# A nanobody against a DUF3127 domain

A serine sat in a short loop of the target, a DUF3127 domain-containing protein from Deinococcales. It offered a hydroxyl and backbone groups for hydrogen bonding, with strands bearing valines and phenylalanines nearby.

Target sequence: MFGLFGRKKTAANPYVKQEDSQTFRVRVRTLRHGDVVEFRFTKAAHIGVDEGGGYLFRKPVVSSEHFDRGELVVRFDARYNVTATEGEGVEFIPVSEWV

Starting nanobody: QVQLVESGGGLVQAGGSLRLSCAVSGRTFSINFAGWFRQAPGKEREFVATILLRKDKALYADSVKGRFTISRDTAKNMVFLQMNSLKIEDTALYYCAVGLSRPENVPLDDFDYDYWGQGTQVTVSS

The predicted pose of the binder on its target:
């Protein structure tokens, strides 16, 4: 009986932090120079409809430090559970590694 | 508060040049980047150029790279857009904008900018 009650939200994606009901954060590292870039985005302002009834967030990346270019996509199902994180020219940083 | 006033727009023939100015006033010490956007009739407002003030580095939209130059005069709180080799497709209302955050990503979207001018019209004729 103990233990099982504390795991209800363990399906959270390791790369996407949800701060409240509307707000998400990601961090990526550019592949060329290793620049770290954080993005904050919301359901209403930034997330669009994806094929298959889900949602997506697409963001071009140009790091301010070295102007490294890339693109990130975060995909969600209809309940806003993260189903994929995709990077071109960048890699997602696990939330457990954010300092 | 920060206020921006653009000037220098007008009518110019294709192949010609114009220099837009943006006078920035108010609490200017908190500004970290400045940019230019443009909006043609019936189109969405689009990114033209930005300059990161701390790094003194600029980024341009592909459609204007090599023809347009963004610059600033910190002593006068001015931002400029030198537009050379103008094309009919450059006809638009041009907006100056500034942002207060320290950006980790180069600010390419109008949502990244905190204060906006009223715009100055540039019309390029053949």
């Amino acid at each position: 009986m103990f233990g099982l009650f504390g795991r209800k939200k363990t399906a959270a994606n390791p790369y996407v932090k949800q701060e409240d009901s509307q707000t998400f954060r990601v961090r990526v590292r550019t592949l060329r120079h290793g620049d770290v870039v954080e993005f904050r985005f919301t359901k209403a302002a930034h997330i669009g409809v994806d094929e298959g009834g889900g949602y997506l967030f697409r963001k071009p990346v140009v790091s301010s430090e070295h102007f490294d270019r890339g693109e990130l996509v975060v995909r969600f199902d209809a309940r806003y559970n993260v189903t994929a994180t995709e990077g071109e020219g960048v890699e997602f940083i696990p939330v457990s590694e954010w300092v | 508060q920060v206020q921006l006033v653009e000037s220098g727009g007008g009518l110019v023939q294709a192949g010609g040049s114009l220099r837009l100015s943006c006078a920035v006033s108010g609490r200017t010490f908190s500004i970290n980047f400045a940019g230019w956007f443009r909006q043609a009739p019936g189109k969405e407002r689009e990114f033209v150029a930005t300059i990161l003030l701390r790094k003194d580095k600029a980024l341009y939209a592909d459609s204007v790279k090599g023809r347009f130059t963004i610059s600033r005069d910190t002593a006068k709180n001015m931002v400029f857009l030198q537009m050379n080799s103008l094309k009919i497709e450059d006809t638009a209302l041009y907006y100056c904008a500034v942002g207060l955050s320290r950006p980790e990503n180069v600010p390419l979207d109008d949502f990244d900018y905190d204060y906006w001018g009223q715009g100055t019209q540039v019309t390029v004729s053949s």

Every structure and effect on binding here was a computed prediction, not a measurement. Numbering ran sequentially along each chain rather than by an antibody scheme.

That serine was the target's S64. In the starting model, the binder's CDR3 hydrogen-bonded to it and to the backbone of target E38 and V62, while CDR2 covered target F67. Salt bridges joined binder K55 to target E65 and binder D109 to target K59. Each mutant was made from, and compared with, the best design so far, called the incumbent.

## The salt bridges and the CDR3 backbone

K55L/D109N was predicted to bind far less strongly than the starting design. The mutations removed the charges that had paired with target E65 and K59, and the model could no longer place the binder reliably. Losing both pairings may have been responsible, but there was no trustworthy structure to inspect.

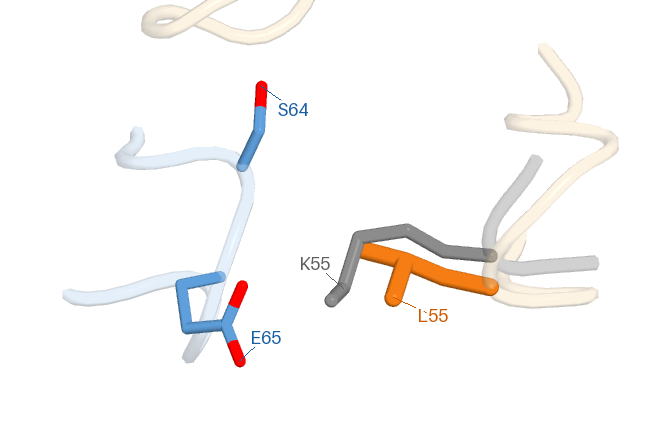
Binder K55L beside target S64 and E65, with the old side chain gray, the new one orange and target residues blue. Dashes in these pictures mark polar contacts in a single prediction; some don't hold up in repeat predictions, and the text doesn't count them.

With E104S/F111Y, predicted binding improved. Serine kept glutamate's contacts with target V37, E38 and S64, so these did not seem to require a long acidic side chain. Binder F111 had had no consistent partner, whereas tyrosine, with its added hydroxyl, hydrogen-bonded to target K59 and rested against H46. This mutant became the incumbent.

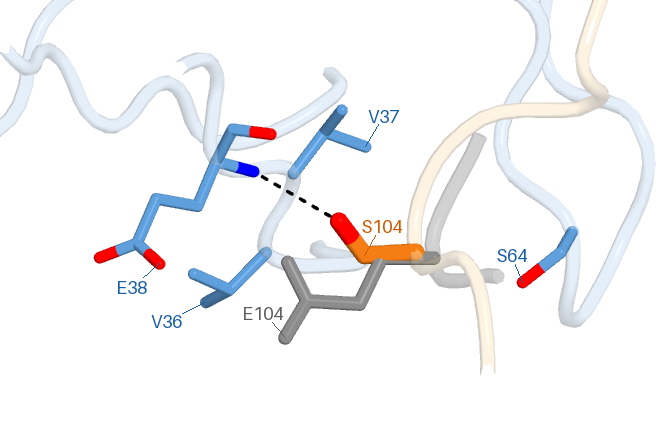
Binder E104S with target V36, V37, E38 and S64.

Carrying P103F/S104R, the binder was expected to attach far less firmly. Both original residues had hydrogen-bonded to target S64 through their backbones, and the mutant yielded no dependable arrangement. Two bulky side chains may have hindered this close approach.

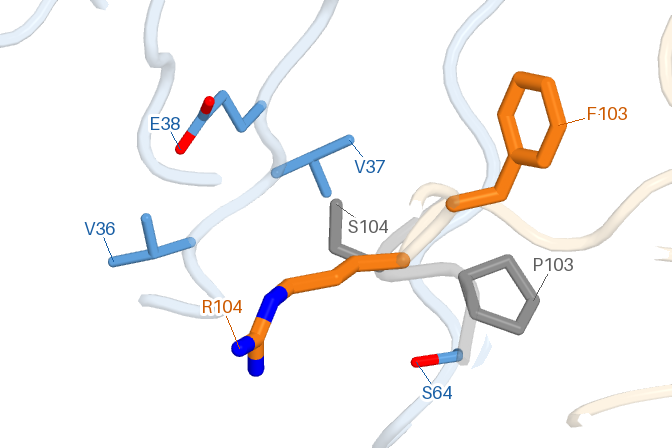
Binder S104R and P103F with target V36, V37, E38 and S64.

## The hydrophobic patches and the CDR3 tip

For L59W/D109I, computed engagement was greatly reduced. Binder W59 kept leucine's contacts with target V62 and F67 and reached R69, but I109 only grazed target K59, with no salt bridge. Binder L52 also left F67, and V106 left S64, while N105 and L108 gained contacts around target V62. The large ring may have shifted the interface, though the lost charge could also have mattered.

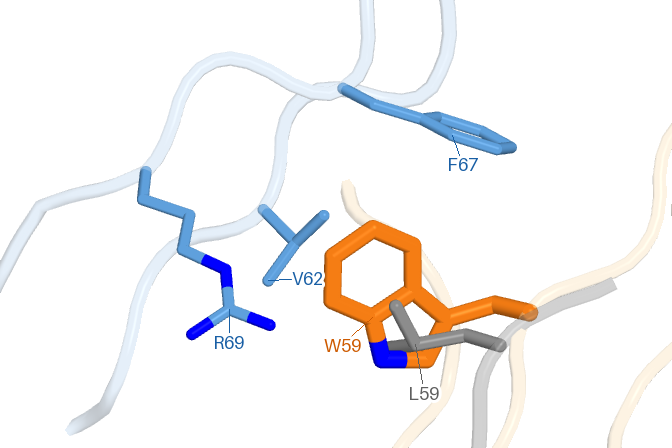
Binder L59W with target V62, F67 and R69.

P103L/N105H appeared, in the prediction, to bind more strongly and became the incumbent. Leucine preserved the backbone bond to target S64. Histidine lay against target V37 and F39, as asparagine had, but gave up the bond to the V62 backbone, and binder V106 lost touch with S64. A ring might have suited that hydrophobic patch, but the contacts alone did not explain the gain.

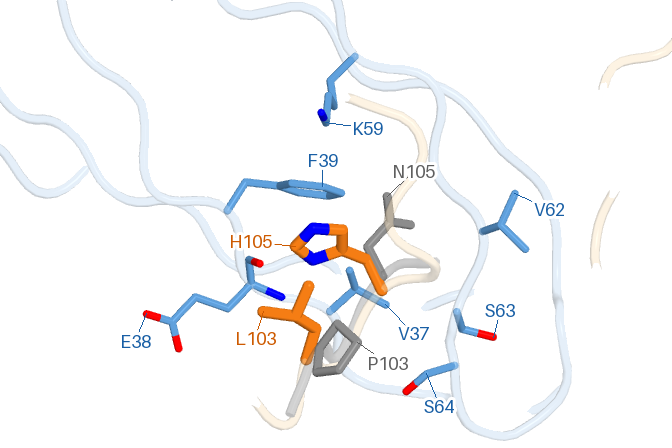
Binder N105H and P103L with target residues including V37, F39, V62 and S64.

G99L/L103S brought another predicted improvement and was carried forward. Position 99 had no lasting target contact before or after, and serine kept the backbone bond to target S64. Elsewhere, binder D112 gained a salt bridge to target K59 and H105 a backbone bond to S64, while L52 and K55 lost nonpolar contact with S64 and E65, respectively. The effect was perhaps indirect, through the shape of CDR3.

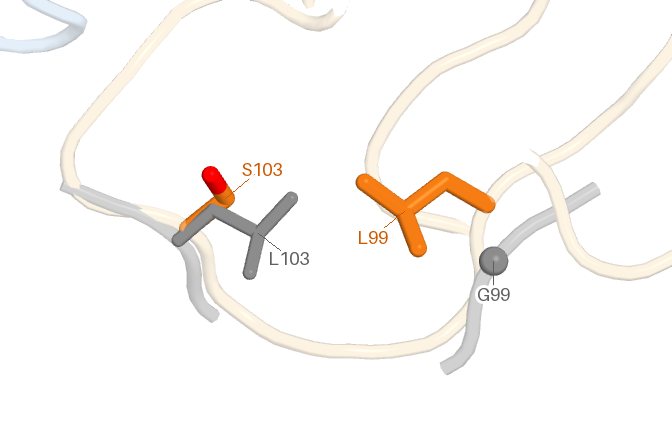
Binder L103S and G99L, with no target residue near enough to be drawn.

With S104T/H105Y, the modelled binder attached more firmly, making it the new incumbent. Threonine kept the hydrogen bonds to target E38 and S64 and touched V37, a contact serine had by then lost. Tyrosine stayed against target V37 and F39, without histidine's backbone bond to S64. The extra methyl and larger ring plausibly covered the hydrophobic patch better.

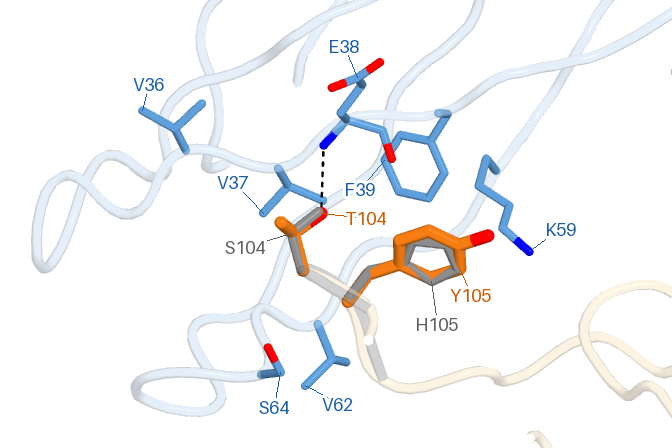
Binder H105Y and S104T with target residues including V37, E38, F39 and S64.

## The target's loop and its flanking strands

Predicted engagement for K55R/D109E was comparable to the incumbent's, so neither mutation was kept. Arginine retained the hydrogen bond that lysine was now making to the backbone of target E65, but lost the salt bridge. Glutamate lay against target P60 instead of pairing with K59. With both charges preserved, these particular pairings seemed dispensable.

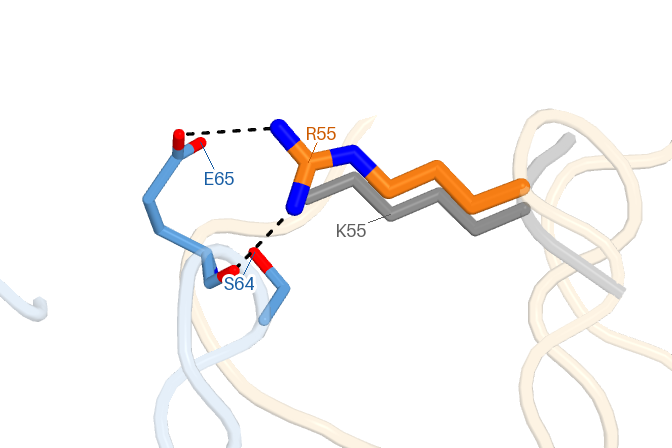
Binder K55R with target S64 and E65.

F33M/V106Y was predicted to bind less strongly. Binder position 33, in CDR1, only brushed target S64 in either form. Tyrosine kept valine's backbone bond to target V62 and its contacts with V62 and F67, and added S63 and S64. The wider contact did not account for the decline, though the ring may have crowded a place suited to valine.

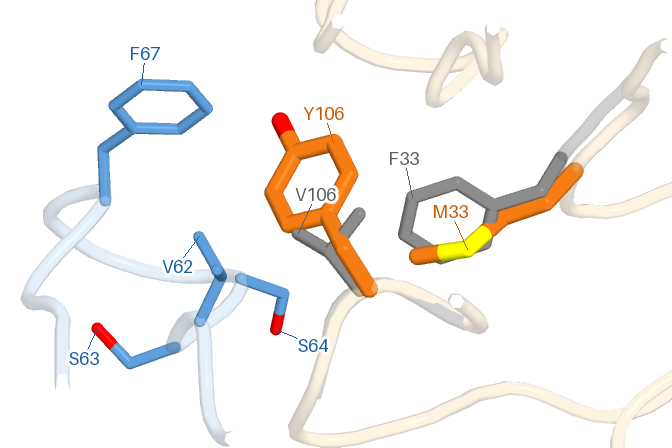
Binder V106Y and F33M with target V62, S63, S64 and F67.

K55Y/Y105K left predicted binding about unchanged, and the incumbent stayed. Binder Y55 lost lysine's bonds to target E65, while K105 still lay along target V37 and F39, presumably using its hydrocarbon stem. Binder D109 gained close contact with target K59 as D112 lost its salt bridge. Unless the mutations offset each other, neither the E65 pairing nor a ring at 105 was essential.

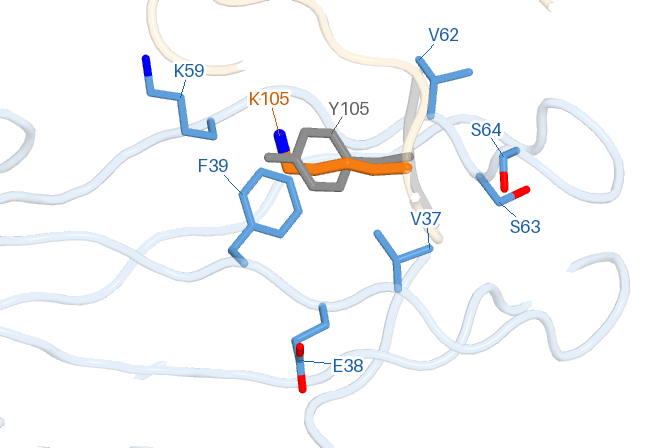
Binder Y105K with target residues including V37, F39 and S64.

Carrying T104W/L108I, the binder was expected to hold less firmly. Tryptophan spread over target V36, V37 and E38 and kept its bonds to S64, but lost threonine's hydrogen bond to the E38 backbone. Isoleucine met target P60 just as leucine had. The missing bond was the likelier cause, since added surface need not repay a lost polar partner.

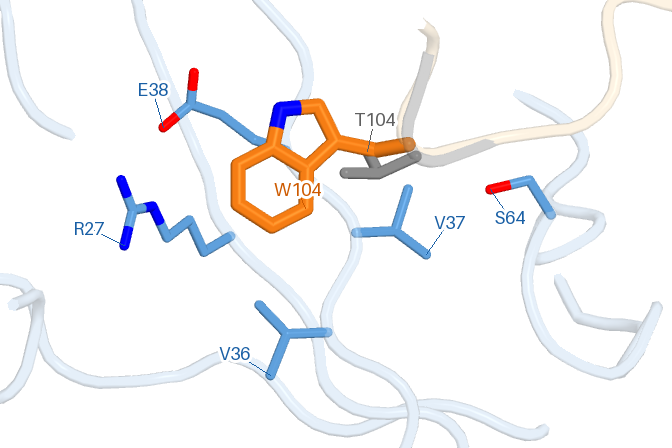
Binder T104W with target R27, V36, V37, E38 and S64.

For Y105D/Y111H, modelled engagement was reduced. Aspartate touched target F39 but no longer V37, histidine lost tyrosine's contacts with target H46 and K59, and binder D112 lost its salt bridge. A short, charged side chain was probably a poor cover for the hydrophobic patch, although both mutations shed contacts.

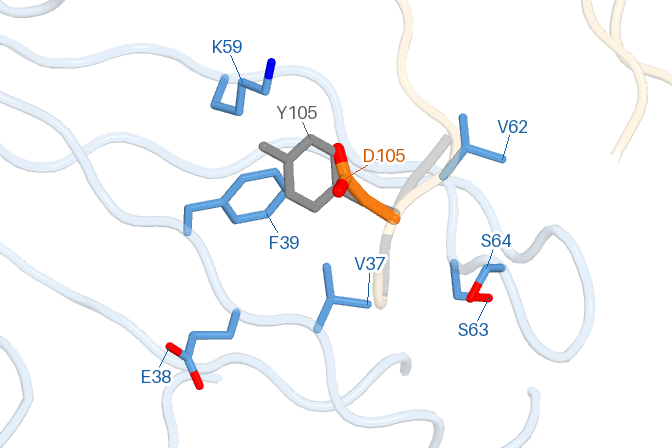
Binder Y105D with target residues including V37, E38 and F39.

K55Q/S103P also seemed to bind less strongly in the model. Glutamine lost lysine's bonds to target E65, and proline kept the backbone bond to S64. Because an earlier mutant had tolerated losing the E65 bonds, proline's constraint on the loop was a plausible contributor, but the contacts could not settle this.

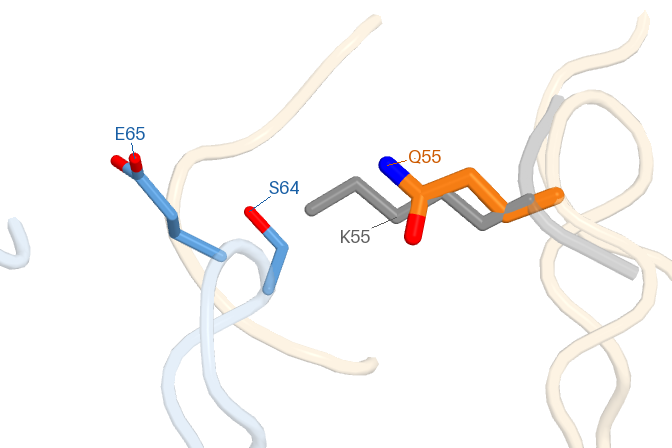
Binder K55Q with target S64 and E65.

With Y105T/D109E, predicted binding declined. Threonine still touched target V37 and F39, while glutamate traded the K59 salt bridge for glancing contact with target K59 and P60. D109E had been tolerated alongside K55R, which suggested that threonine offered the patch too little surface.

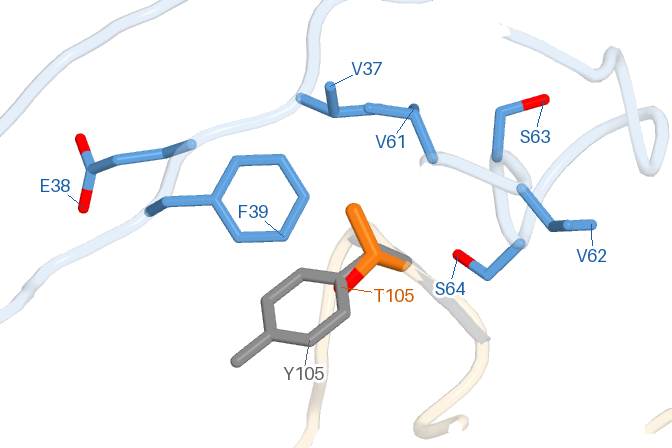
Binder Y105T with target residues including V37, F39 and V62.

## The aromatic residues and their neighbours

L52N/K55L was expected to make the binder attach less firmly. Asparagine left target F67 and hydrogen-bonded to the S64 backbone instead. Leucine at 55 rested against target E65 without lysine's polar bonds. The new hydrogen bond may not have made up for removing a nonpolar partner from F67.

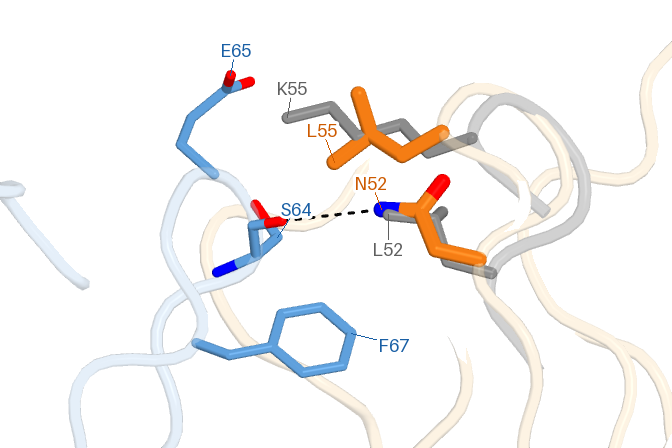
Binder K55L and L52N with target S64, E65 and F67.

For S103T/Y111V, computed engagement matched the incumbent's, and the mutant was not adopted. Threonine kept the backbone bond to target S64, while valine lost tyrosine's contacts with target H46 and K59. Those contacts therefore appeared to contribute little in this background, unless threonine compensated.

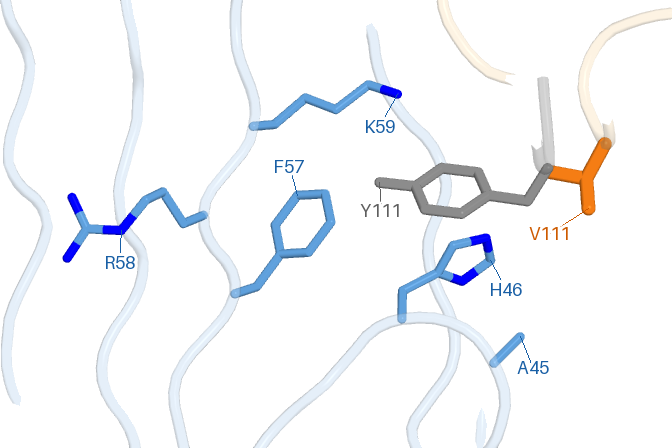
Binder Y111V with target A45, H46, F57, R58 and K59.

L52T/S103G was predicted to bind less strongly. Threonine still met target F67 and glycine still bonded to S64, so the contacts gave no explanation. A smaller nonpolar surface at 52 or a more flexible CDR3 could each have been the cause.

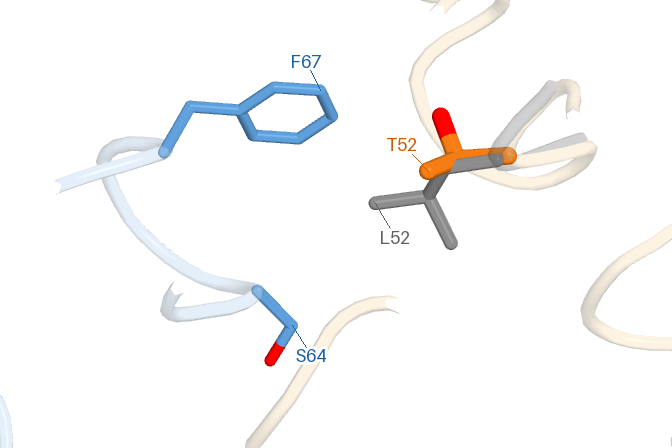
Binder L52T with target S64 and F67.

L59W/T104F produced a large decline in predicted binding. Binder W59 again extended past target V62 and F67 to R69. Phenylalanine kept the backbone bonds to target S64 but lost threonine's contact with V37 and its bond to E38, and binder K55 lost its salt bridge to E65. Bulk at either position may have disturbed the fit, as both had featured in earlier declines.

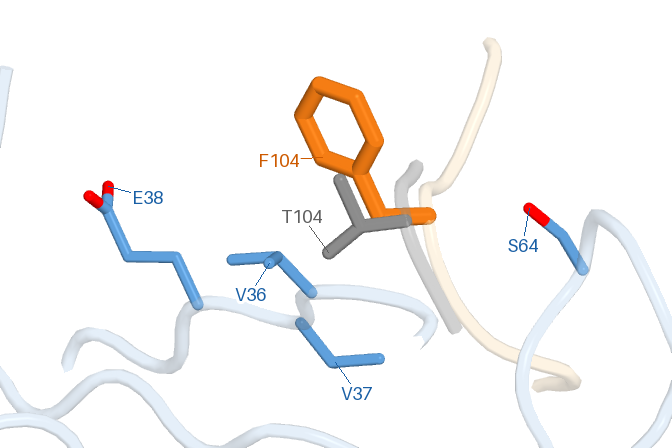
Binder T104F with target V36, V37, E38 and S64.

## The resulting interface

The best design overall was the incumbent established by S104T/H105Y. It differed from the start by G99L/P103S/E104T/N105Y/F111Y and was predicted to bind far better, with a confidently modelled interface.

Final nanobody: QVQLVESGGGLVQAGGSLRLSCAVSGRTFSINFAGWFRQAPGKEREFVATILLRKDKALYADSVKGRFTISRDTAKNMVFLQMNSLKIEDTALYYCAVLLSRSTYVPLDDYDYDYWGQGTQVTVSS

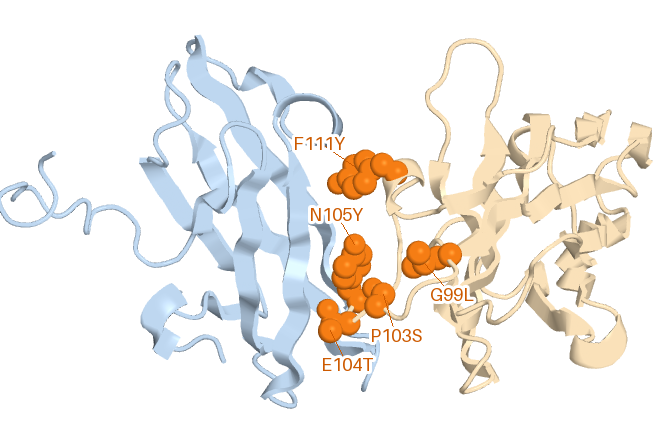
The whole final complex, with the target pale blue, the binder pale orange and side chains that differ from the start as orange spheres.

Mutations were always made in pairs, so the preferences at single positions remained inferences. The predictions favored a CDR3 whose backbone bonded to target S64 through positions 103 and 104, and to target V62 through 106. Serine or threonine suited 103, and a small hydroxyl-bearing residue suited 104, where it could also bond to the target's E38 backbone. Position 105 did best with enough nonpolar surface to cover target V37 and F39, supplied by tyrosine or apparently by lysine's stem.

Around target V62 and F67, the predictions favored moderate aliphatic side chains: the binder's L52, L59 and V106. An acidic residue at 109, near target K59, was present in every design that held up, whereas the bonds from K55 and the contacts of Y111 looked more negotiable. The choices to avoid, each seen only in mutants predicted to bind worse, were bulky residues at 59, 104 or 106, polar ones at 52, aspartate or threonine at 105, and a neutral residue at 109.